Side-chain changes in a nanobody against a MarR-type protein

The target is an HTH marR-type domain-containing protein from Levilactobacillus, and the binder is a 117-residue nanobody. All structures and binding outcomes here are computed predictions, not measurements.

Target sequence: MVKHEQLQELTRIYGLVTQCYNQPLAELSLNLPQCQLLTYVAGEELSVAQAAQKLGFSATRTSNLVVDLCKRGYLSQRVATKDRRRRYLTLTVLGQKKLDLIQKKLPATLDATLQQLQRAGE

Starting design: EVQLVESGGGLVQPGGSLTLSCAASGFSISLNTMAWYRQAPGKKRELVAFISHDGSTRYMDSVKGRFTISRDNAKNSVYLQMNSLRAEDTAVYYCAAFHFILLDLSWGQGTLVTVSS

The predicted pose of the binder on its target:
Amino acid sequence: MVKHEQLQELTRIYGLVTQCYNQPLAELSLNLPQCQLLTYVAGEELSVAQAAQKLGFSATRTSNLVVDLCKRGYLSQRVATKDRRRRYLTLTVLGQKKLDLIQKKLPATLDATLQQLQRAGE
Amino acid sequence: EVQLVESGGGLVQPGGSLTLSCAASGFSISLNTMAWYRQAPGKKRELVAFISHDGSTRYMDSVKGRFTISRDNAKNSVYLQMNSLRAEDTAVYYCAAFHFILLDLSWGQGTLVTVSS
């Protein structure tokens, strides 16, 4: 969010891309915040609090996403090897397969959206 | 800190060639769509070319066949080969990185390309 505050083009892209993503993500039974959480967890070891910070959400909203994705079998929580008092989020095999589908489906949607923005911004 | 740094701009004659480079630091470009934009004086910024994480490319019509975008994930860099340059290609060229899930957009500082006799 802070990374985006100075860019007018980003504001236009963000609005249009999130609208265009709704249908492809609904076909995967996901929304964009869920995809973003899966992506962050795949990239690094995160607590729920750290994930909330990256998403820019409240701890409560992030915890609800984590509970939902755990119930669906995409995430689990584990005890950290170095600090056993800390829990971190990990992607399950099913979660990784779901993330792979997202990564295949969304780039074509982004490409189409960028072409629309290019023409509209004429 | 996330940074994109463009280089390779300069003065070139019509019909000439230039290669622009964009080096990324502070993040890996592997899961980003990388793009080149340009902005000529008094004109709005326009998307010149983009390259998806899987290597798929797209170009604006006026540069098709003359410009080639490429990426080297190992060097964390993206390039724009510009051939058969015309006066209308004169602009500041900006590198951009767009994460298609996280929707983070990063911009470089720009590099000036001037095509003039």
């Amino acid at each position: 969010m802070v990374k985006h505050e100075q860019l007018q083009e980003l504001t236009r892209i963000y609005g249009l891309v999130t609208q265009c993503y709704n249908q492809p993500l609904a076909e995967l039974s996901l929304n964009l915040p869920q995809c973003q959480l899966l992506t962050y967890v795949a990239g690094e070891e995160l607590s729920v609090a750290q994930a909330a910070q990256k998403l820019g959400f409240s701890a409560t909203r992030t915890s609800n996403l984590v509970v939902d994705l755990c119930k669906r079998g995409y995430l689990s929580q584990r005890v950290a090897t170095k600090d056993r008092r800390r829990r971190y989020l990990t992607l399950t095999v099913l979660g990784q397969k779901k993330l792979d589908l997202i990564q295949k489906k969304l780039p074509a949607t982004l490409d189409a959206t960028l072409q629309q923005l290019q023409r509209a911004g004429e | 800190e996330v940074q994109l740094v463009e280089s390779g701009g300069g003065l070139v004659q019509p019909g000439g060639s230039l290669t622009l480079s964009c080096a990324a630091s502070g993040f890996s470009i592997s899961l980003n769509t990388m793009a080149w934009y340009r902005q000529a004086p008094g004109k709005k910024r326009e998307l010149v070319a983009f390259i998806s994480h899987d290597g798929s490319t797209r170009y604006m019509d006026s540069v098709k066949g003359r410009f080639t975008i490429s990426r080297d994930n190992a060097k964390n860099s993206v390039y724009l080969q510009m051939n058969s340059l015309r006066a209308e290609d004169t602009a500041v060229y900006y590198c951009a990185a767009f994460h298609f899930i996280l929707l983070d957009l990063s911009w470089g500082q720009g590099t000036l390309v001037t095509v003039s006799s």

Numbering runs sequentially along each chain, without an antibody scheme. Residues are the binder's unless marked as the target's.

The starting design lays CDR3 across target helices. F98 and F100 meet target L110, I101 lies against target C35, Q36 and I102, L102 against target Q36, T39 and Y40, and L103 against target V17 and L32. In CDR2, F50 covers target D111 and L114, while S52 and R58 hydrogen-bond to target D111 and Q115 respectively. Each mutant is built on and compared with the reference, the best design so far.

1. L31->Q with L102->R is predicted to render the binder far less potent. L31 in CDR1 normally touches target Q103, and L102 rests on target Q36, T39 and Y40. The mutant cannot be placed reliably, so lost nonpolar packing is only a plausible cause.

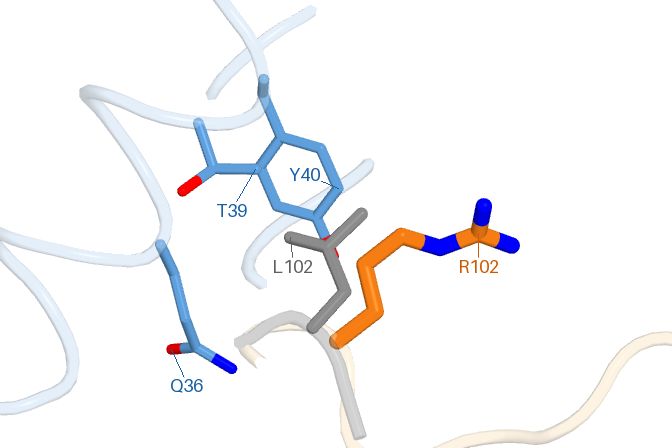
L102->R beside target Q36, T39 and Y40, with the old side chain gray, the new one orange and target residues blue. Here and below, any dashes link polar atoms that lie close in one sampled model; a bond that most other predictions lack is treated as absent in the text.

2. In the L102->Q mutant, predicted recognition of the target is poorer than in the reference. The pose is again uncertain, but this single change suggests that the surface around target T39 and Y40 prefers leucine to a polar amide.

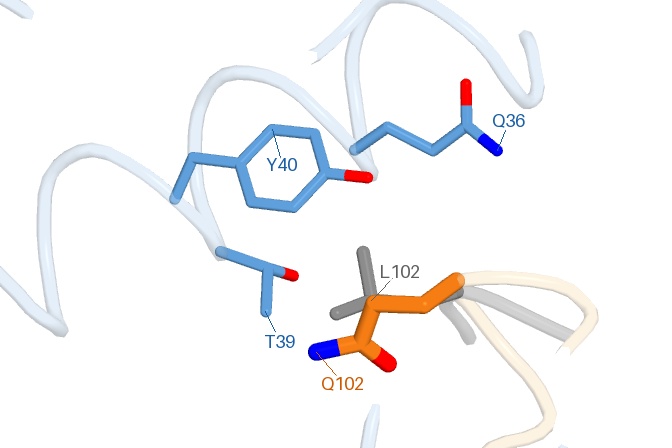
L102->Q beside target Q36, T39 and Y40.

3. The F50->H, F100->P mutant gains predicted affinity and becomes the reference. H50 keeps the old packing and adds a hydrogen bond to target D111. P100 gives up target Q103 and L110 but retains a backbone hydrogen bond to target Y21. The binder shifts, and framework Y37 bonds to the backbone of target L114. Proline may stiffen CDR3 usefully, though this pair does not separate the changes.

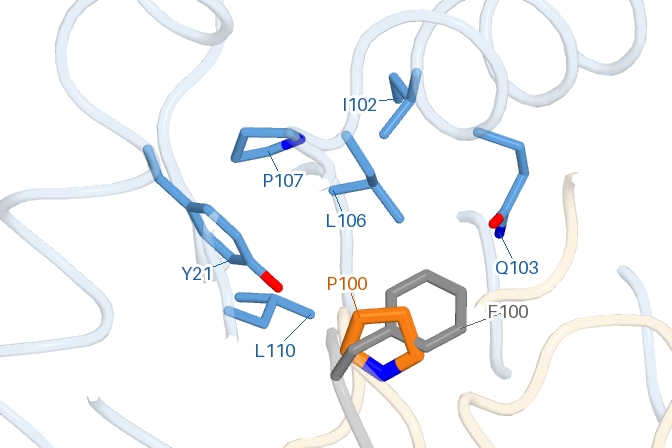
F100->P among target Y21, Q103, L106 and L110.

4. F98->V with D104->Q strengthens modelled binding, and both carry forward. Where F98 spans target L110, L114 and L117, the smaller valine keeps only the first. Q104 grazes target Y40, whereas D104 has no steady partner. P100 gains target P107 and I101 gains target Q103, so CDR3 may settle more closely.

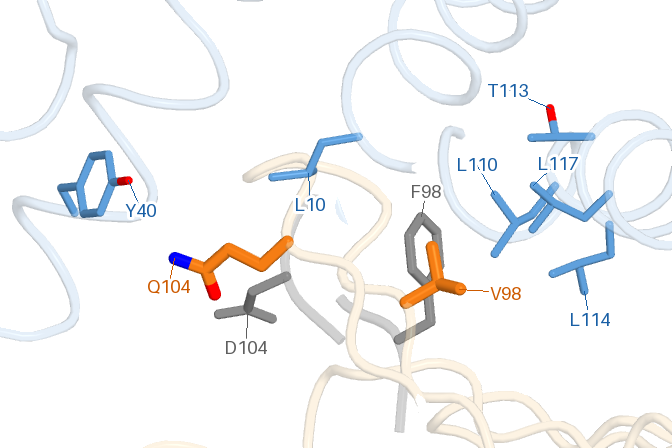
F98->V and D104->Q with target Y40, L110, L114 and L117.

5. The predicted effect of R58->N with L105->H on binding is negative. Position 58 only trades a glancing contact with target D111 for one with target Q115. In CDR3, histidine loses leucine's packing against target E9 and I13, and L103 leaves target V17. Reduced nonpolar contact is a likely cost.

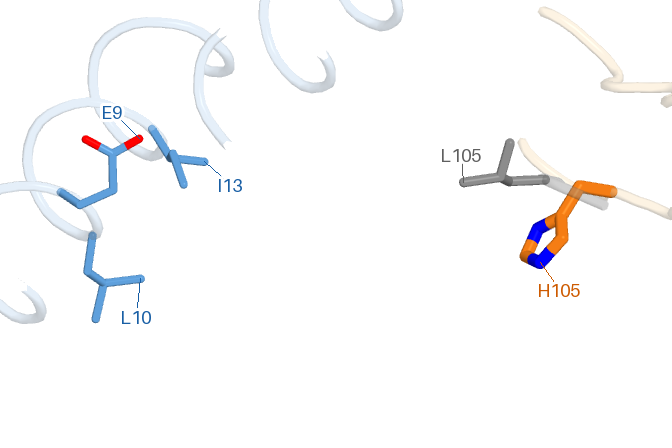
L105->H near target E9, L10 and I13.

6. With I101->L and L103->F introduced, computed affinity falls sharply. L101 keeps the backbone bond to target Q36 but stops packing against target C35, Q36 and Q103. F103 meets target Y21 instead of target V17 and L32. Both positions remain hydrophobic, which suggests that shape matters too.

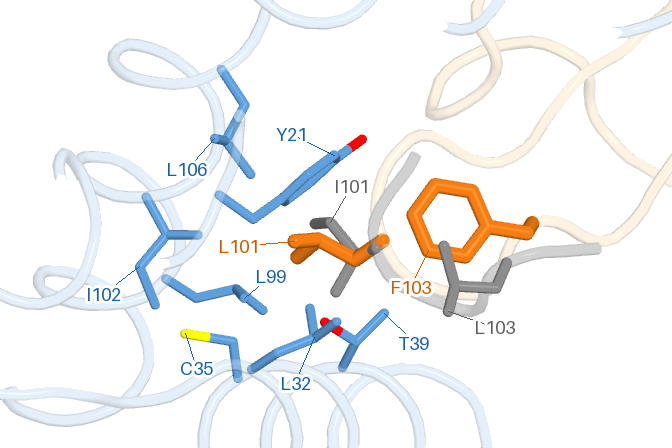
I101->L and L103->F among target Y21, L32, C35 and I102.

7. R58->N with P100->E renders the binder much less potent in the prediction. N58, like the arginine, only brushes the target. E100 keeps proline's contacts, but the binder moves: I101 loses target I102 and Q103, and L103 loses target V17. Removing proline may unsettle its neighbours.

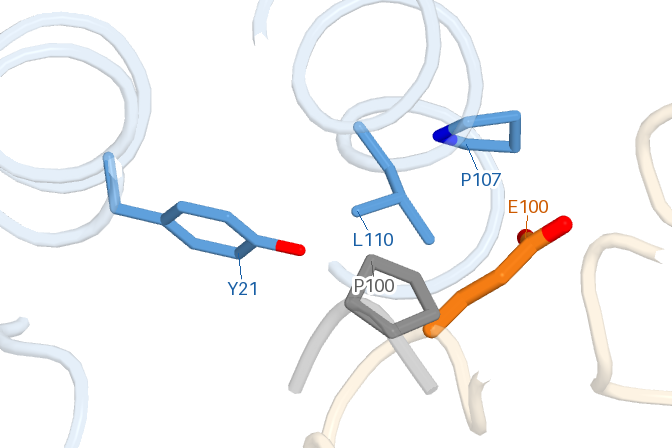
P100->E beside target Y21, P107 and L110.

8. In the P100->Y, L102->N mutant, predicted recognition is far poorer than in the reference. A bulky ring replaces proline at target P107 and L110, and a polar amide replaces leucine at target Y40. Either could fit badly, but no dependable pose shows the new contacts.

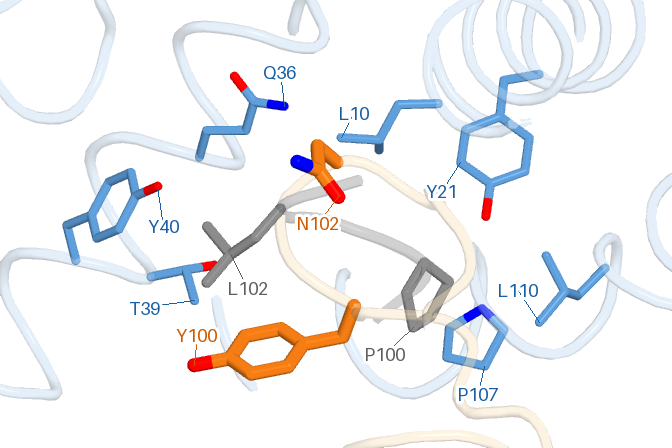
P100->Y and L102->N laid onto the reference pose, with target Y21, Q36, Y40 and P107.

9. The H50->F mutant roughly keeps its predicted affinity, so H50 stays. Phenylalanine cannot hydrogen-bond to target D111 but lies against target D111, L114 and Q115, and S52 takes up a bond to that aspartate. R58 gains packing while framework L47 and CDR3 L103 each lose some, so the effects may cancel.

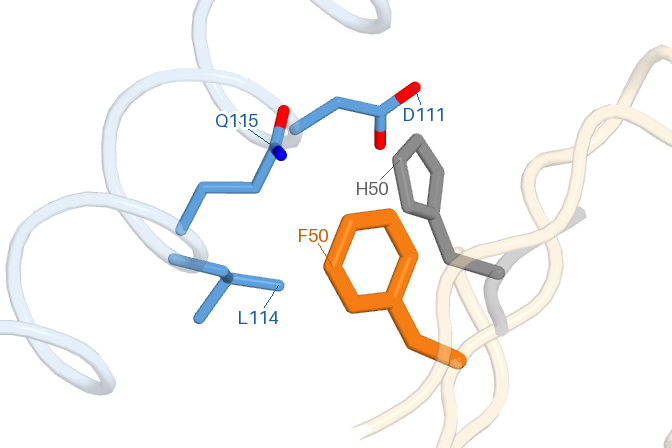
H50->F beside target D111, L114 and Q115.

10. L103->E greatly weakens predicted binding. Leucine lies against target V17 and L32, hydrophobic residues that offer a carboxylate nothing in return for shedding water. That probably explains the loss, although the mutant's placement is unresolved.

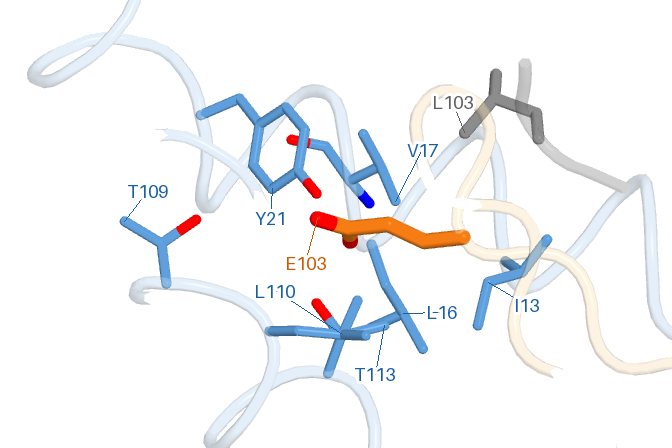
L103->E laid onto the reference pose, near target I13, V17, Y21 and L110.

11. The computed effect of H50->F with H53->T on binding is positive, giving a new reference. F50 packs as in mutant 9, and T53 in CDR2 only skims target P107, where histidine rests against it. The pose shifts, and R58 hydrogen-bonds to target Q115. Since H50->F alone is neutral, threonine makes the difference in this background, perhaps by giving CDR2 room to settle.

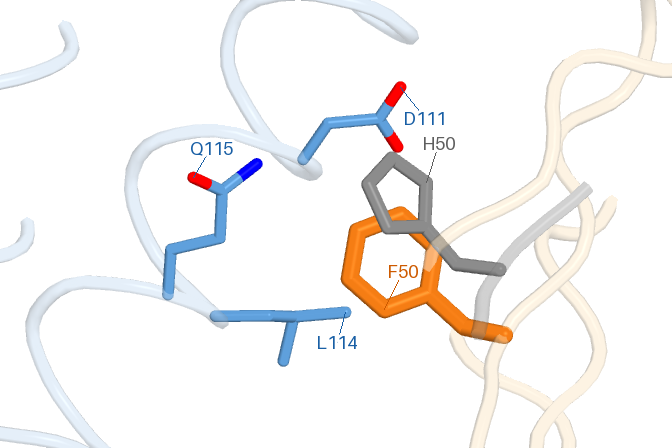
H50->F with target D111, L114 and Q115.

12. With R58->L and L102->F introduced, expected affinity falls. L58 still touches target Q115 but cannot hydrogen-bond to it. F102 keeps leucine's partners, yet Q104 loses the hydrogen bond it makes to target Y40 in the reference. The missing polar bonds may account for the decline.

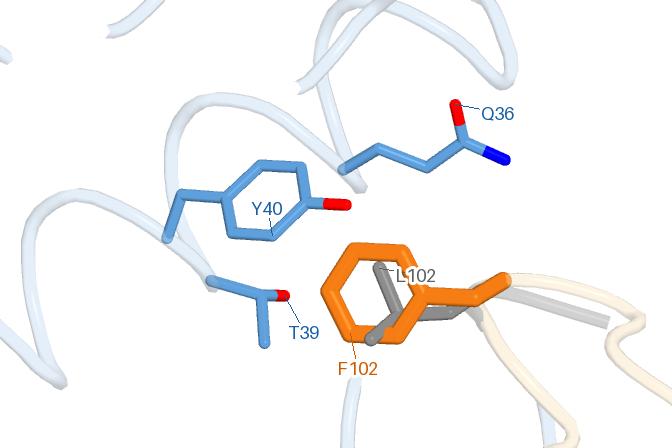
L102->F against target Q36, T39 and Y40.

13. F50->L is predicted to render the binder more potent, and it carries forward. Leucine keeps target D111 and L114 and releases target Q115. A smaller nonpolar group may fit more easily, but no new contact explains the gain.

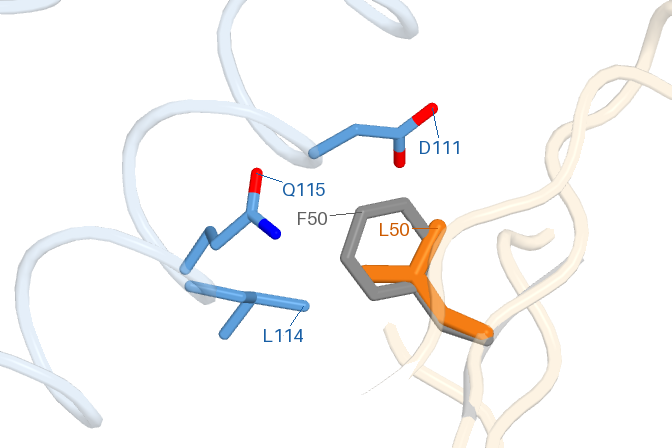
F50->L beside target D111, L114 and Q115.

14. In the L103->K, Q104->L mutant, modelled recognition is far poorer than in the reference. Lysine brings charge to the position facing target L32, and leucine lacks the amide that bonds to target Y40. Both are plausible costs, with no trustworthy pose to check them against.

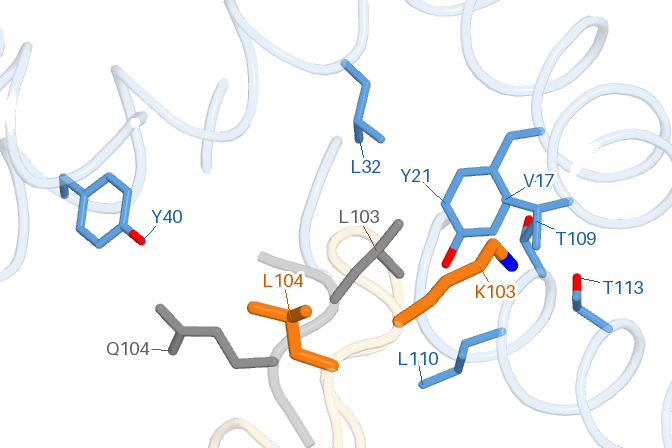
L103->K and Q104->L laid onto the reference pose, with target V17, L32 and Y40.

15. The T53->P, P100->V mutant loses much of its predicted affinity. P53 sits more firmly on target P107 than threonine does, and V100 retains target Y21, P107 and L110. The contacts do not explain the loss; altered backbone preferences in either loop might.

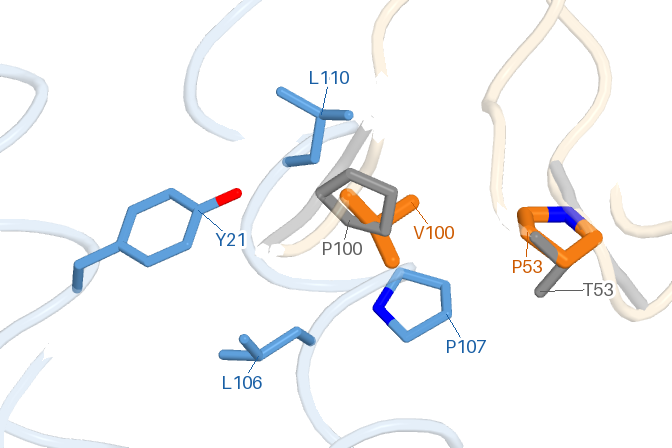
T53->P and P100->V near target Y21, L106, P107 and L110.

16. T53->L with R58->N weakens computed binding. L53 makes fuller contact with target P107. The shorter N58 still touches target Q115 but loses the hydrogen bond to it and the contact with target D111, so arginine's reach may matter.

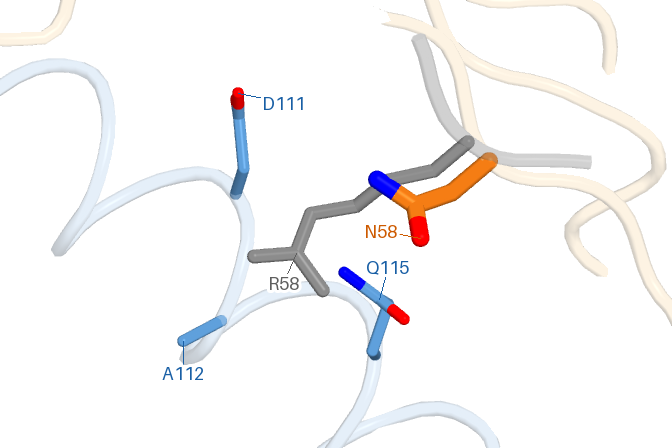
R58->N near target D111, A112 and Q115.

17. The predicted effect of R58->H with I101->F on binding is strongly negative. Histidine may fall short of target Q115, and phenylalanine may crowd isoleucine's site among target C35, Q36, I102 and L106. Without a reliable pose, both ideas remain tentative.

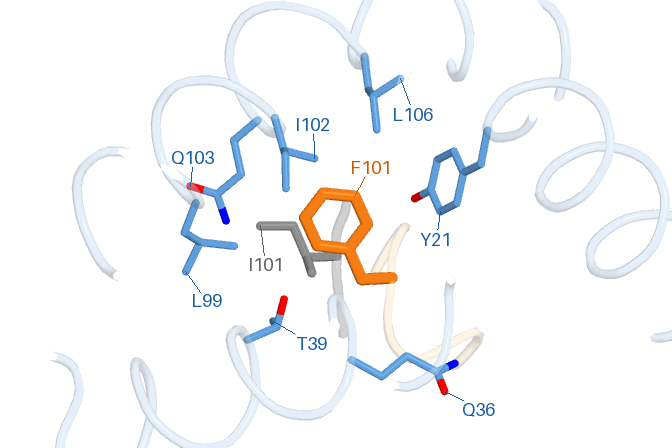
I101->F among target Y21, Q36, I102 and L106.

18. With P100->Q introduced, predicted affinity drops steeply. Glutamine bonds to the backbone of target Q103 but forfeits the bond to target Y21 and the packing against target P107 and L110. I101 also loses target L106. This single change supports the idea that proline holds the loop in a fitting shape.

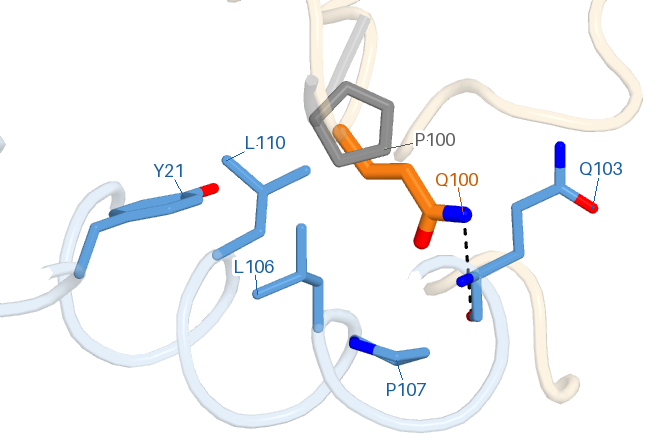
P100->Q among target Y21, Q103, P107 and L110.

19. L50->F with S52->F is predicted to render the binder far less potent. F52 lies on target D111 and L114 in place of serine's hydrogen bond, while F50 keeps only target L114. Bonds from L47 to target Q118 and from R58 to target Q115 also disappear. Two nearby rings may overcrowd this face of the helix.

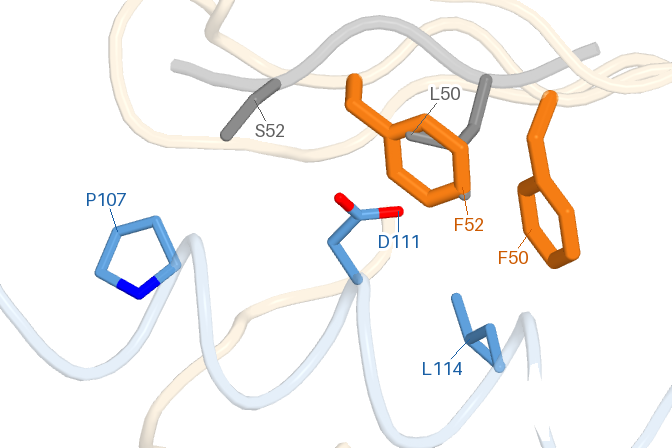
L50->F and S52->F beside target P107, D111 and L114.

The best design is mutant 13, which carries F50->L, H53->T, F98->V, F100->P and D104->Q. It is predicted to bind far better than the start, and its interface is modelled with confidence.

Final design: EVQLVESGGGLVQPGGSLTLSCAASGFSISLNTMAWYRQAPGKKRELVALISTDGSTRYMDSVKGRFTISRDNAKNSVYLQMNSLRAEDTAVYYCAAVHPILLQLSWGQGTLVTVSS

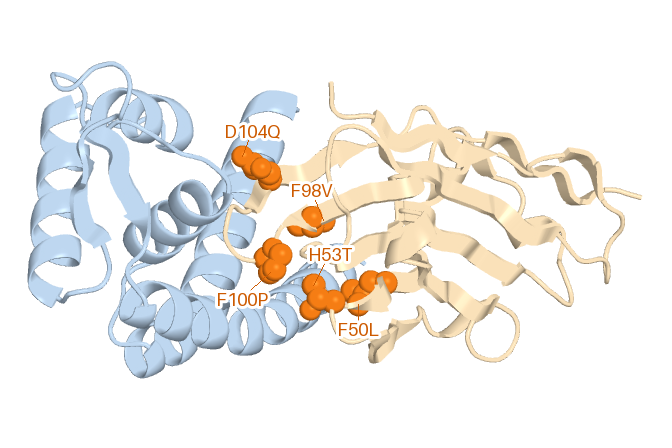
The final complex, with the target pale blue, the binder pale orange and side chains that differ from the start as orange spheres.

For this target, the predictions favor a CDR3 built on proline and aliphatic side chains. V98 and P100 cover target L110, the backbones of P100 and I101 bond to target Y21 and Q36 respectively, L102 lies on target T39 and Y40, and L103 meets target L32. Q104 adds an amide bonded to target Y40. Along the target helix bearing D111, they favor small hydroxyl groups at T33 and S52 to bond to that aspartate, leucine at 50 against target L114, a small residue at 53, and a long arginine at 58 to reach target Q115.

Single changes argue against a polar amide at 102, negative charge at 103 and glutamine in place of P100. Paired changes warn, less conclusively, against other replacements for P100 or R58, altering the shape of I101, giving up L105, and aromatic rings at 52, 102 or 103.